Q: A lone phenylalanine sits on a strand in this binding site. What is the target, and what binds there?

A: The target is a bacterial peptidase A2 domain-containing protein, possibly just one domain of it, and the candidate binder is a nanobody. Nothing here has been made or assayed, so every structure and binding effect is a prediction.

Q: Then here are the sequences, each numbered sequentially rather than by an antibody scheme.

Target: MSHRFDLQERLIIVPVRLFGPAGDTIVRFALDTGASRTLVNTEVMVLLGYDLAMASDRIEVTTGSGIEFCVRLPVECLESVGRALERFPVLCHTLPPSAQIDGLLGLDFFRGCYLGIDLRNGEITVTP

Starting nanobody: EVQLVESGGGLVQAGGSLRLSCVASGIDLEDSLTAWYRQPPGNERDWVATIKGSRSVYADSVKGRFTVSRDNAKNTLYLQMNSLEPEDTATYYCWDYKADIWGQGTLVTVSS

The predicted pose of the binder on its target:
């Protein structure tokens, strides 16, 4: 199946539907083949009802400004580009406001799929 | 060293108000995701409210009664609690996502 994206955007932006204890929402993710893990903005996770302080799985990450913690937790469901994954692990991270995205859709989401990106026509093809 | 210190707790009658403070040192709250939690006697810690930037999110049980805010000049997080009920009796904690650190807590007791 093919999914269109806006060629005027500087990133490949796709809609992502995220599910949590407090409901679901549709947000903007950048499709990022340079990212090994899918990342969701912390504010979105809180809005969906995830309890970040009580999450048991934390990863230390080293940045230019020092050591930071990053919560990893499975979302109830993540849907995008015709694909739905249940109990899918995501990293919770603060994103810069200038990015104007709510997350990164990484290679982990596409594992085992053919992923075609047509930059001429603004189309994404995902085949299991 | 990163520290969070809560204050402002005490005994209040039902229907009353309190303002809690959380003073941070070692981190800048302006760019941080921070939250208030509470632990009722004999119970688990429950989420109350979260703030980042100009956005605030509240638990259903406190919406319309509690307001979280931040004073960047004082590096202080506030929780304004109005229309207090006995069920609001708890030790209130602030928490910072980036440092994964808790304050010591401040006790709020609401009597009828």
């Amino acid at each position: 199946m093919s999914h269109r994206f806006d060629l005027q955007e500087r990133l490949i932006i796709v809609p992502v539907r995220l599910f949590g204890p407090a409901g679901d929402t549709i947000v903007r993710f950048a499709l990022d083949t340079g990212a090994s893990r899918t990342l969701v903005n912390t504010e979105v996770m809180v809005l969906l009802g995830y309890d970040l302080a009580m999450a048991s799985d934390r990863i230390e990450v080293t940045t230019g400004s020092g050591i930071e913690f990053c919560v990893r937790l499975p979302v109830e469901c993540l849907e995008s580009v015709g694909r739905a994954l249940e109990r899918f692990p995501v990293l919770c991270h603060t994103l810069p406001p200038s990015a104007q995205i709510d997350g990164l859709l990484g290679l982990d989401f596409f594992r085992g799929c053919y992923l075609g990106i047509d930059l001429r026509n603004g189309e994404i093809t995902v085949t299991p | 060293e990163v520290q969070l210190v809560e204050s402002g707790g005490g005994l209040v009658q039902a229907g009353g108000s309190l303002r809690l403070s959380c003073v941070a040192s070692g981190i800048d709250l302006e760019d941080s995701l921070t939250a208030w939690y509470r632990q009722p006697p004999g119970n688990e810690r429950d989420w109350v409210a979260t703030i980042k930037g100009s956005r605030s999110v509240y638990a259903d049980s406190v919406k319309g009664r509690f307001t979280v805010s931040r004073d960047n000049a004082k590096n202080t997080l506030y929780l304004q609690m109005n229309s207090l009920e006995p069920e609001d009796t708890a030790t209130y904690y602030c928490w910072d996502y980036k440092a994964d650190i808790w304050g010591q807590g401040t006790l709020v007791t609401v009597s009828s």

How do they meet?

A: The binder's CDR3 lies against the target strand carrying that phenylalanine, F69. CDR1 and CDR2 meet the target's helical T42, E43, V46 and L47, while the binder's framework residues Y37, R45 and W102 cover the target's D51, A53 and M54. Each design mutates the reference, meaning the best binder so far, initially this one.

Q: What happens to binding with L33->N?

A: It likely goes down. L33, in CDR1, rests against the target's T42, and with asparagine there is no reliable pose. A polar amide may be a poor substitute for leucine's nonpolar surface.

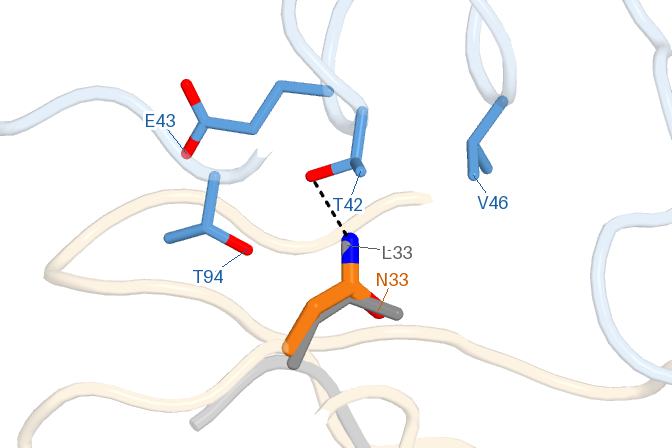
L33->N beside the target's T42, E43 and V46, with the old side chain gray, the new one orange and target residues blue. Dashes in these pictures mark polar contacts in a single prediction; the description keeps to bonds found in a majority of the models.

Q: Does R55->Y make the binder bind better?

A: No, predicted binding stays about the same. R55, in CDR2, only grazes the target's E43 and L47. Tyrosine lies against E43 and hydrogen bonds to its backbone, but that brings no clear benefit, so arginine stays.

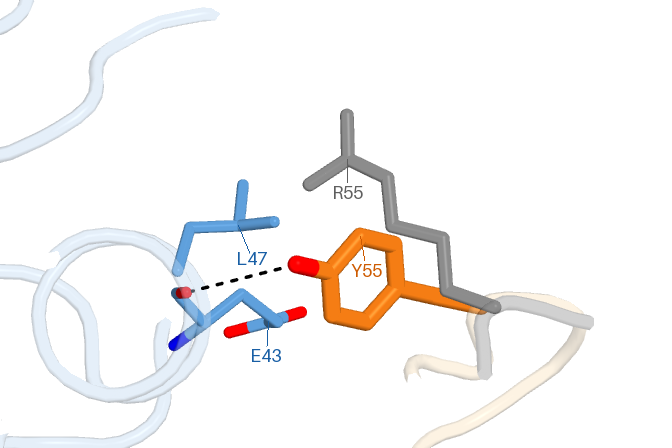
R55->Y with the target's E43 and L47.

Q: Is Y97->V/K98->Q an improvement?

A: No, a large predicted regression, with no dependable pose. In CDR3, Y97 nestles among the target's T42, L52, V71 and C92 and hydrogen bonds to the backbone of the last two. K98 touches the target's E68 and pairs backbone to backbone with F69. Valine lacks tyrosine's reach and hydroxyl, and glutamine lacks lysine's charge, but this design cannot apportion the loss.

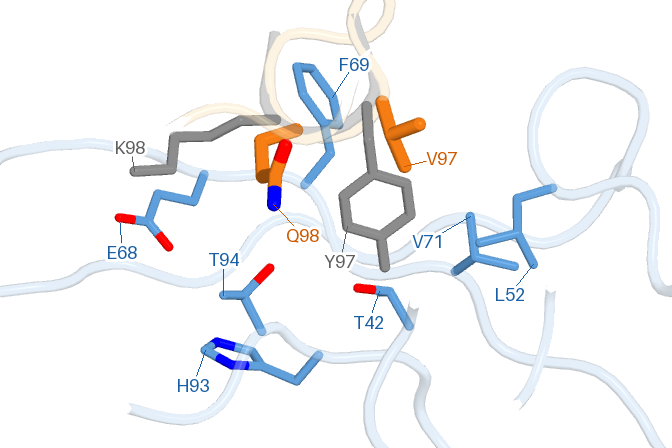
Y97->V/K98->Q laid onto the earlier pose, near the target's T42, L52, E68, F69 and V71.

Q: Does W95->M reduce binding?

A: Yes, sharply, in the prediction. W95, in CDR3, covers the target's L52 and A53, and the methionine design has no convincing placement. Methionine is nonpolar too, so the broad, rigid ring may be what matters.

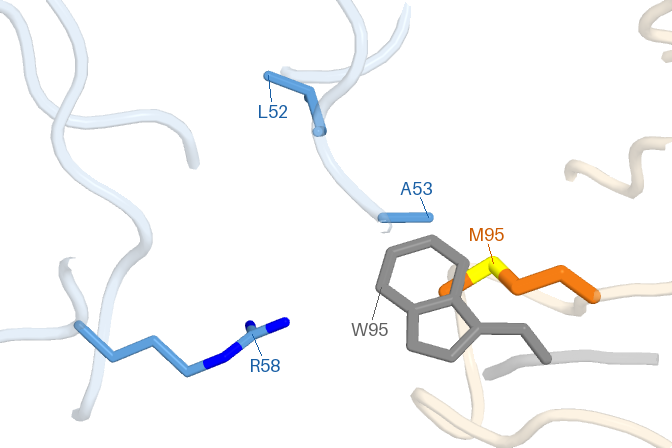
W95->M with the target's L52, A53 and R58.

Q: What does Y97->N do to binding?

A: It likely falls steeply, and the pose becomes uncertain. Asparagine can hydrogen bond, but is probably too short to reach the backbone of the target's V71 and C92, and it has no ring to set against T42 and L52.

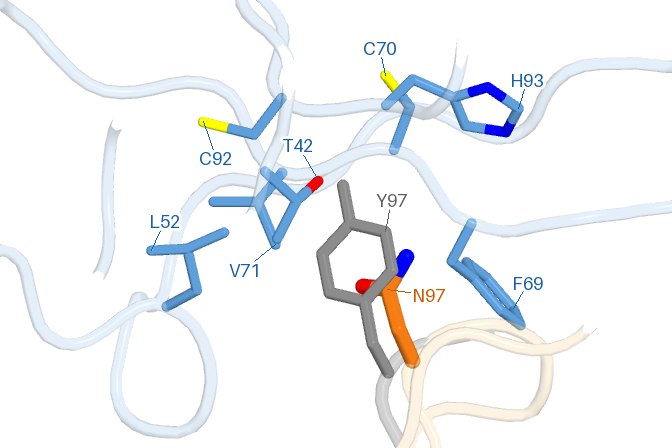
Y97->N among the target's T42, L52, V71 and C92.

Q: Does R55->Q give better binding?

A: No, it is expected to stay about level. Glutamine brushes the target's E43 and L47, as arginine does. Elsewhere, the binder's R45 loses touch with the target's M54, and K98 with E68, at no evident cost. Position 55 looks tolerant, and the reference is unchanged.

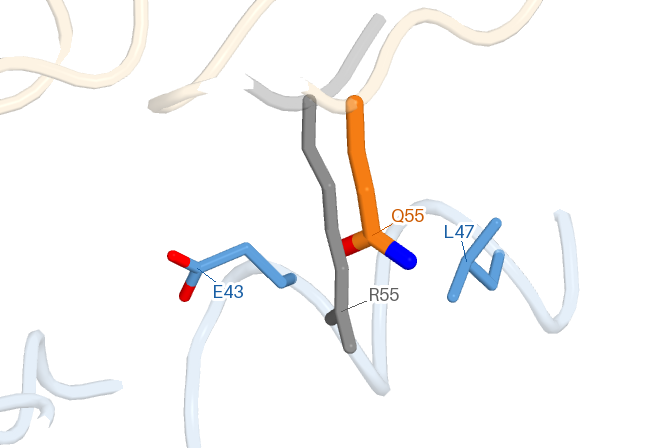
R55->Q beside the target's E43 and L47.

Q: Does L33->A represent an improvement?

A: No, a predicted regression, without a trustworthy pose. Alanine is nonpolar but probably too small to meet the target's T42 as leucine does. Together with the asparagine result, this suggests that both size and character count.

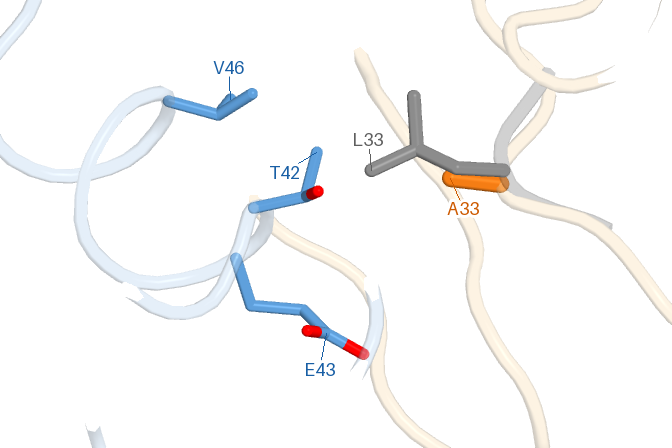
L33->A near the target's T42, E43 and V46.

Q: Does W95->V weaken binding?

A: Yes, predicted binding is far weaker, and the model cannot settle on a pose. Valine presumably covers little of the target's L52 and A53. As with methionine, being hydrophobic does not seem enough to replace tryptophan.

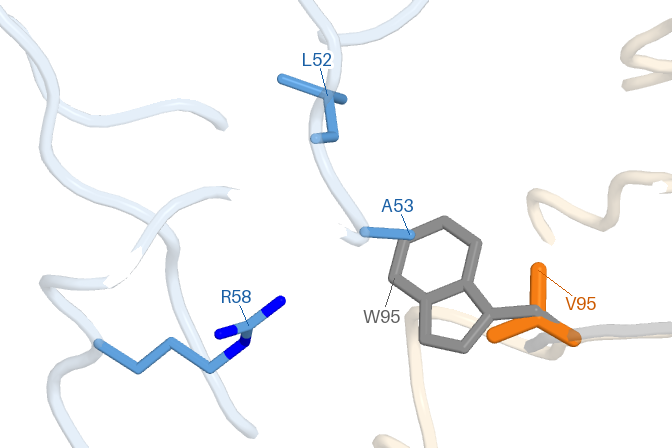
W95->V laid onto the earlier pose, with the target's L52, A53 and R58.

Q: What happens with Y97->T/A99->G?

A: Binding likely drops a long way, and no firm pose emerges. Threonine's hydroxyl sits much closer to the main chain than tyrosine's, probably out of reach of the target's V71 and C92. A99 only skims the target's F69, though glycine could loosen CDR3. The two effects cannot be separated here.

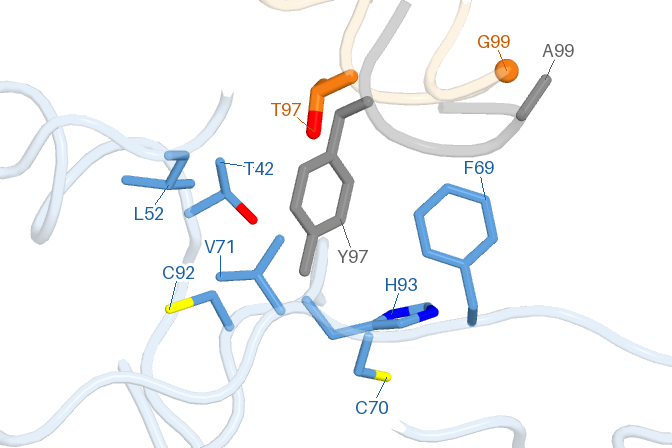
Y97->T/A99->G near the target's T42, L52, F69, V71 and C92.

Q: Does G53->N/D100->N make it bind better?

A: Yes, predicted binding goes up, and this becomes the reference. In CDR2, G53 has no steady contact, whereas asparagine lightly touches the target's E43 and P97. In CDR3, D100 lies against the target's R58 and F69 and forms a salt bridge with R58, while N100 keeps only the packing on R58. The binder's K98 also leaves E68. These contacts do not explain the gain, and neither mutation can be credited alone.

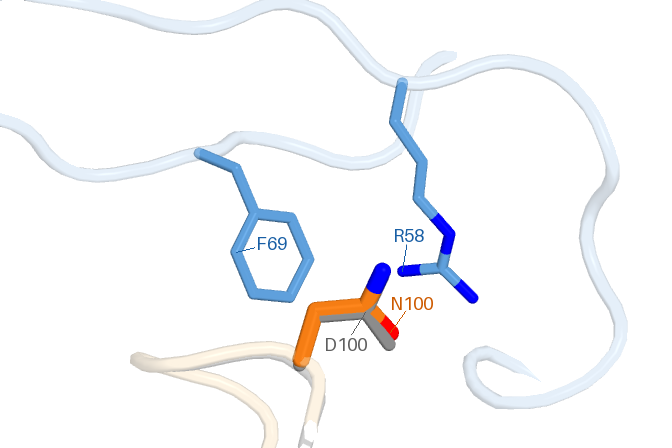
D100->N with the target's R58 and F69.

Q: Is T50->H an improvement on that?

A: No, it is a computed step backward. Both threonine and histidine at this CDR2 position lean on the target's V46, and the binder's R55 even gains a salt bridge with the target's E43. The contacts leave the loss unexplained, though the larger ring may fit less comfortably.

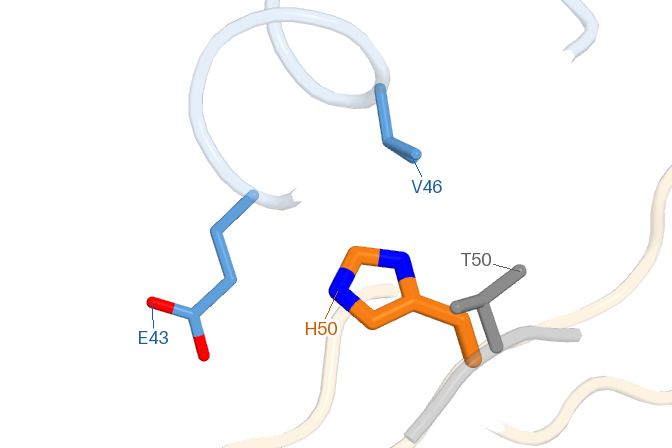
T50->H beside the target's E43 and V46.

Q: Does Y97->V by itself reduce binding?

A: Yes, heavily, by prediction, leaving no credible pose. In this reference Y97 touches the target's T94 as well as T42, L52, V71 and C92, and retains its hydrogen bonds to the target's backbone. Valine is enough to do the damage here, without any change to K98.

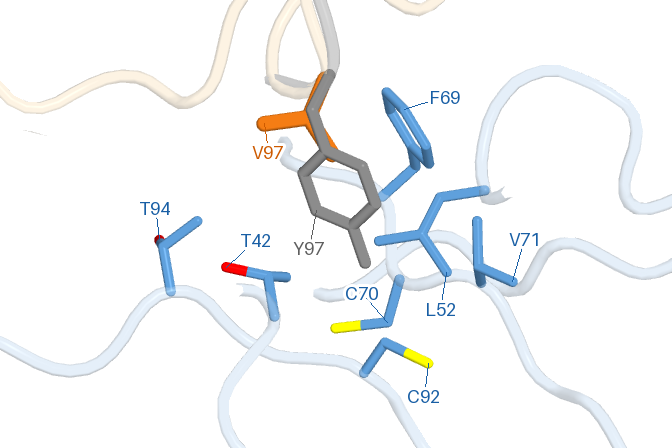
Y97->V laid onto the earlier pose, among the target's T42, L52, V71, C92 and T94.

Q: How does binding respond to Y97->L?

A: It likely plunges, and the placement is again unresolved. Leucine offers more nonpolar bulk than valine, but its side chain cannot hydrogen bond to the target's V71 and C92. This spot seems to need tyrosine's combination of a long, flat body and a polar tip.

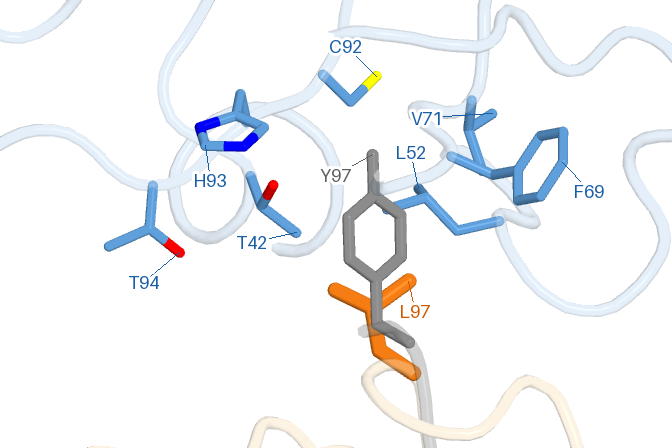
Y97->L among the target's T42, L52, V71, C92 and T94.

Q: Does L33->F/N100->S strengthen binding?

A: No, it is predicted to bind far worse, with no secure pose. Phenylalanine might crowd the target's T42, where leucine fits, and serine might lose asparagine's contact with the target's R58. Either or both could be responsible.

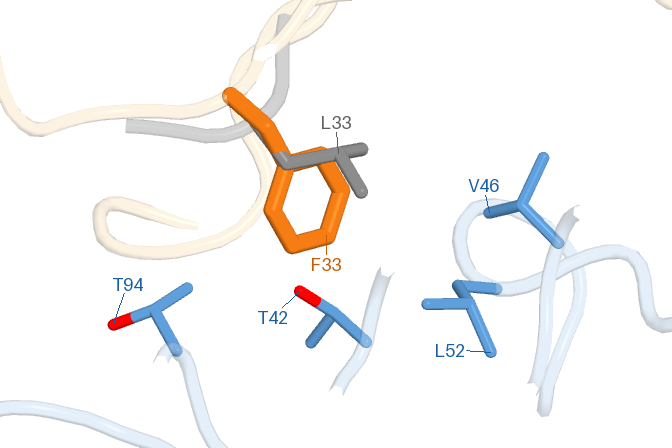
L33->F laid onto the earlier pose, near the target's T42, V46, L52 and T94.

Q: Does K52->H/W95->F improve matters?

A: No, it is a major predicted regression, and the pose is in doubt. The binder's K52, in CDR2, runs along the target's E43 and T94 and hydrogen bonds to the backbone of the target's L95. Phenylalanine keeps a ring at binder position 95, but a smaller one to cover the target's L52 and A53. The earlier tryptophan replacements make that mutation a suspect, though histidine may contribute.

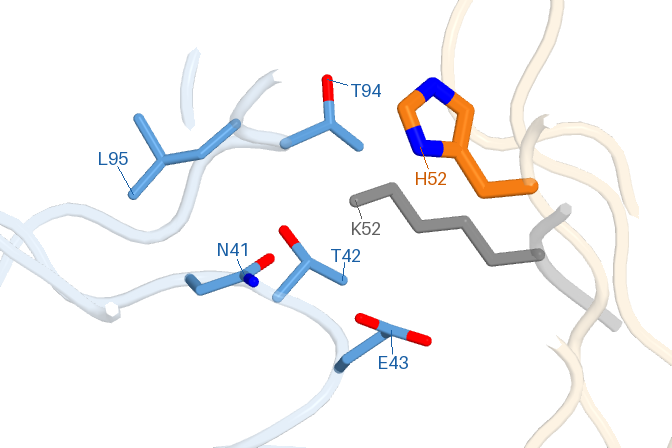
K52->H with the target's T42, E43, T94 and L95.

Q: Does K52->V reduce binding?

A: No, it greatly increases predicted binding, and becomes the reference. Valine still touches the target's E43 but gives up lysine's contact with T94 and hydrogen bond to L95. Its neighbours gain: the binder's N53 settles against the target's P97, and R55 packs against E43 and forms a salt bridge with it. A compact side chain may let CDR2 sit more snugly. The salt bridge alone is an unlikely explanation, since it also appears with T50->H.

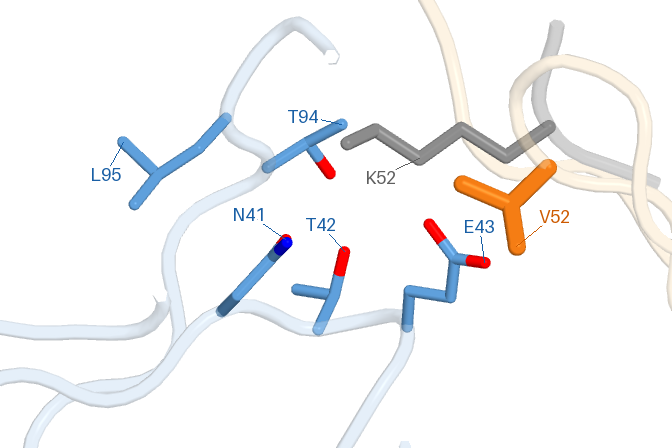
K52->V with the target's T42, E43, T94 and L95.

Q: What happens to binding in the L33->Q design?

A: It likely goes far down, with no well-defined pose. Glutamine is roughly leucine's size but brings a polar end toward the target's T42. Like asparagine and alanine, it points to a preference for a medium-sized nonpolar side chain.

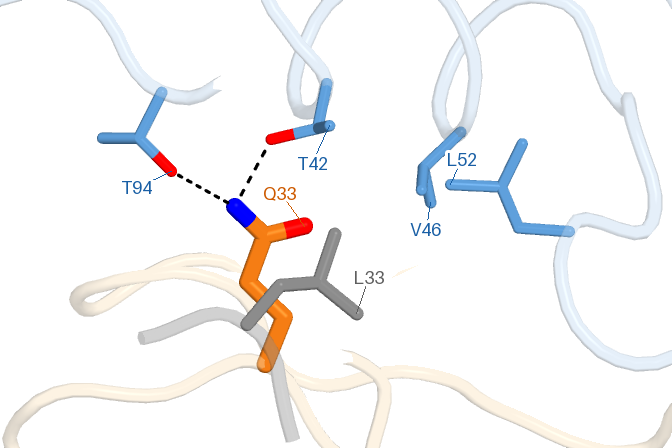
L33->Q near the target's T42, V46, L52 and T94.

Q: Does N53->E make the binder bind better?

A: No, it is expected to bind worse. In this reference the binder's N53 hydrogen bonds to the target's E43 and to the backbone of its L95, and rests on P97. Glutamate merely grazes L95 and P97. It lacks asparagine's hydrogen-bond donor, and its negative charge may be repelled by E43.

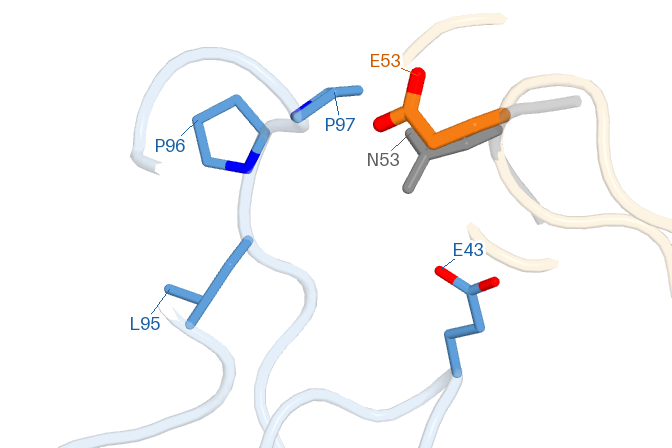
N53->E with the target's E43, L95, P96 and P97.

Q: Is A99->K an improvement?

A: Yes, a predicted improvement, and it is carried forward. A99 has no steady contact in the reference, while lysine hydrogen bonds to the backbone of the target's S65 and I67 and lies along E68. The binder's K98 recovers its contact with E68 and its backbone pairing with F69, and N100 now touches F69. A long, positive side chain plausibly suits this acidic strand and steadies CDR3 against it.

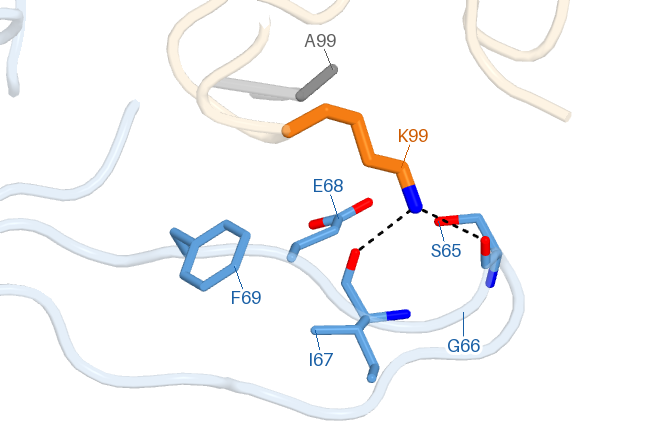
A99->K along the target's S65, I67, E68 and F69.

Q: Which design is best overall?

A: The one carrying K52->V/G53->N/A99->K/D100->N. It has a confidently modelled interface and is predicted to bind far better than the start.

Final nanobody: EVQLVESGGGLVQAGGSLRLSCVASGIDLEDSLTAWYRQPPGNERDWVATIVNSRSVYADSVKGRFTVSRDNAKNTLYLQMNSLEPEDTATYYCWDYKKNIWGQGTLVTVSS

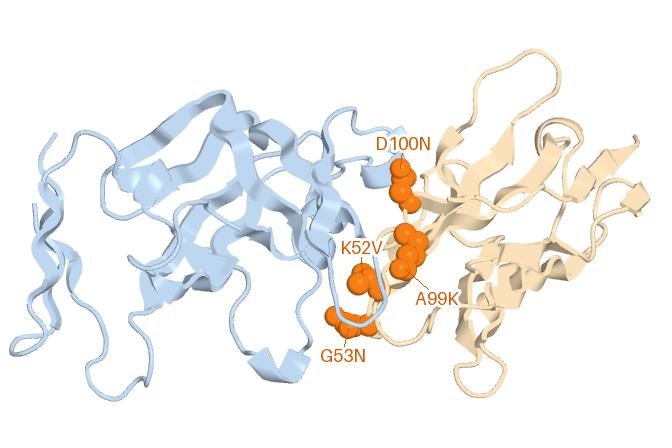
The final complex, with the target pale blue, the binder pale orange and the side chains that differ from the start as orange spheres.

Q: So what does this target want from a binder?

A: The predictions favor keeping three binder residues: Y97, with its ring among the target's T42, L52, V71 and C92 and its hydrogen bonds to their backbone at V71 and C92; W95, spread over the target's L52 and A53; and L33 against T42. Every design replacing one of them loses a reliable pose.

Near the target's E43, they favor a compact valine at binder position 52, a neutral hydrogen-bonding asparagine at 53, and threonine over histidine at 50. R55 ends up in a salt bridge with E43, though it tolerates substitution in the starting design. Along the target's S65 to F69, they favor lysine at 99, beside K98, which forms a salt bridge with E68 in the final model. Neutral N100 is compatible with the target's R58, but its own benefit is not isolated. The binder's Y37, R45, V57 and W102 also make contacts, their importance untested.

The predictions argue against shrinking the two CDR3 aromatics, putting a polar or tiny side chain at 33, or bringing a negative charge toward the target's E43 from position 53.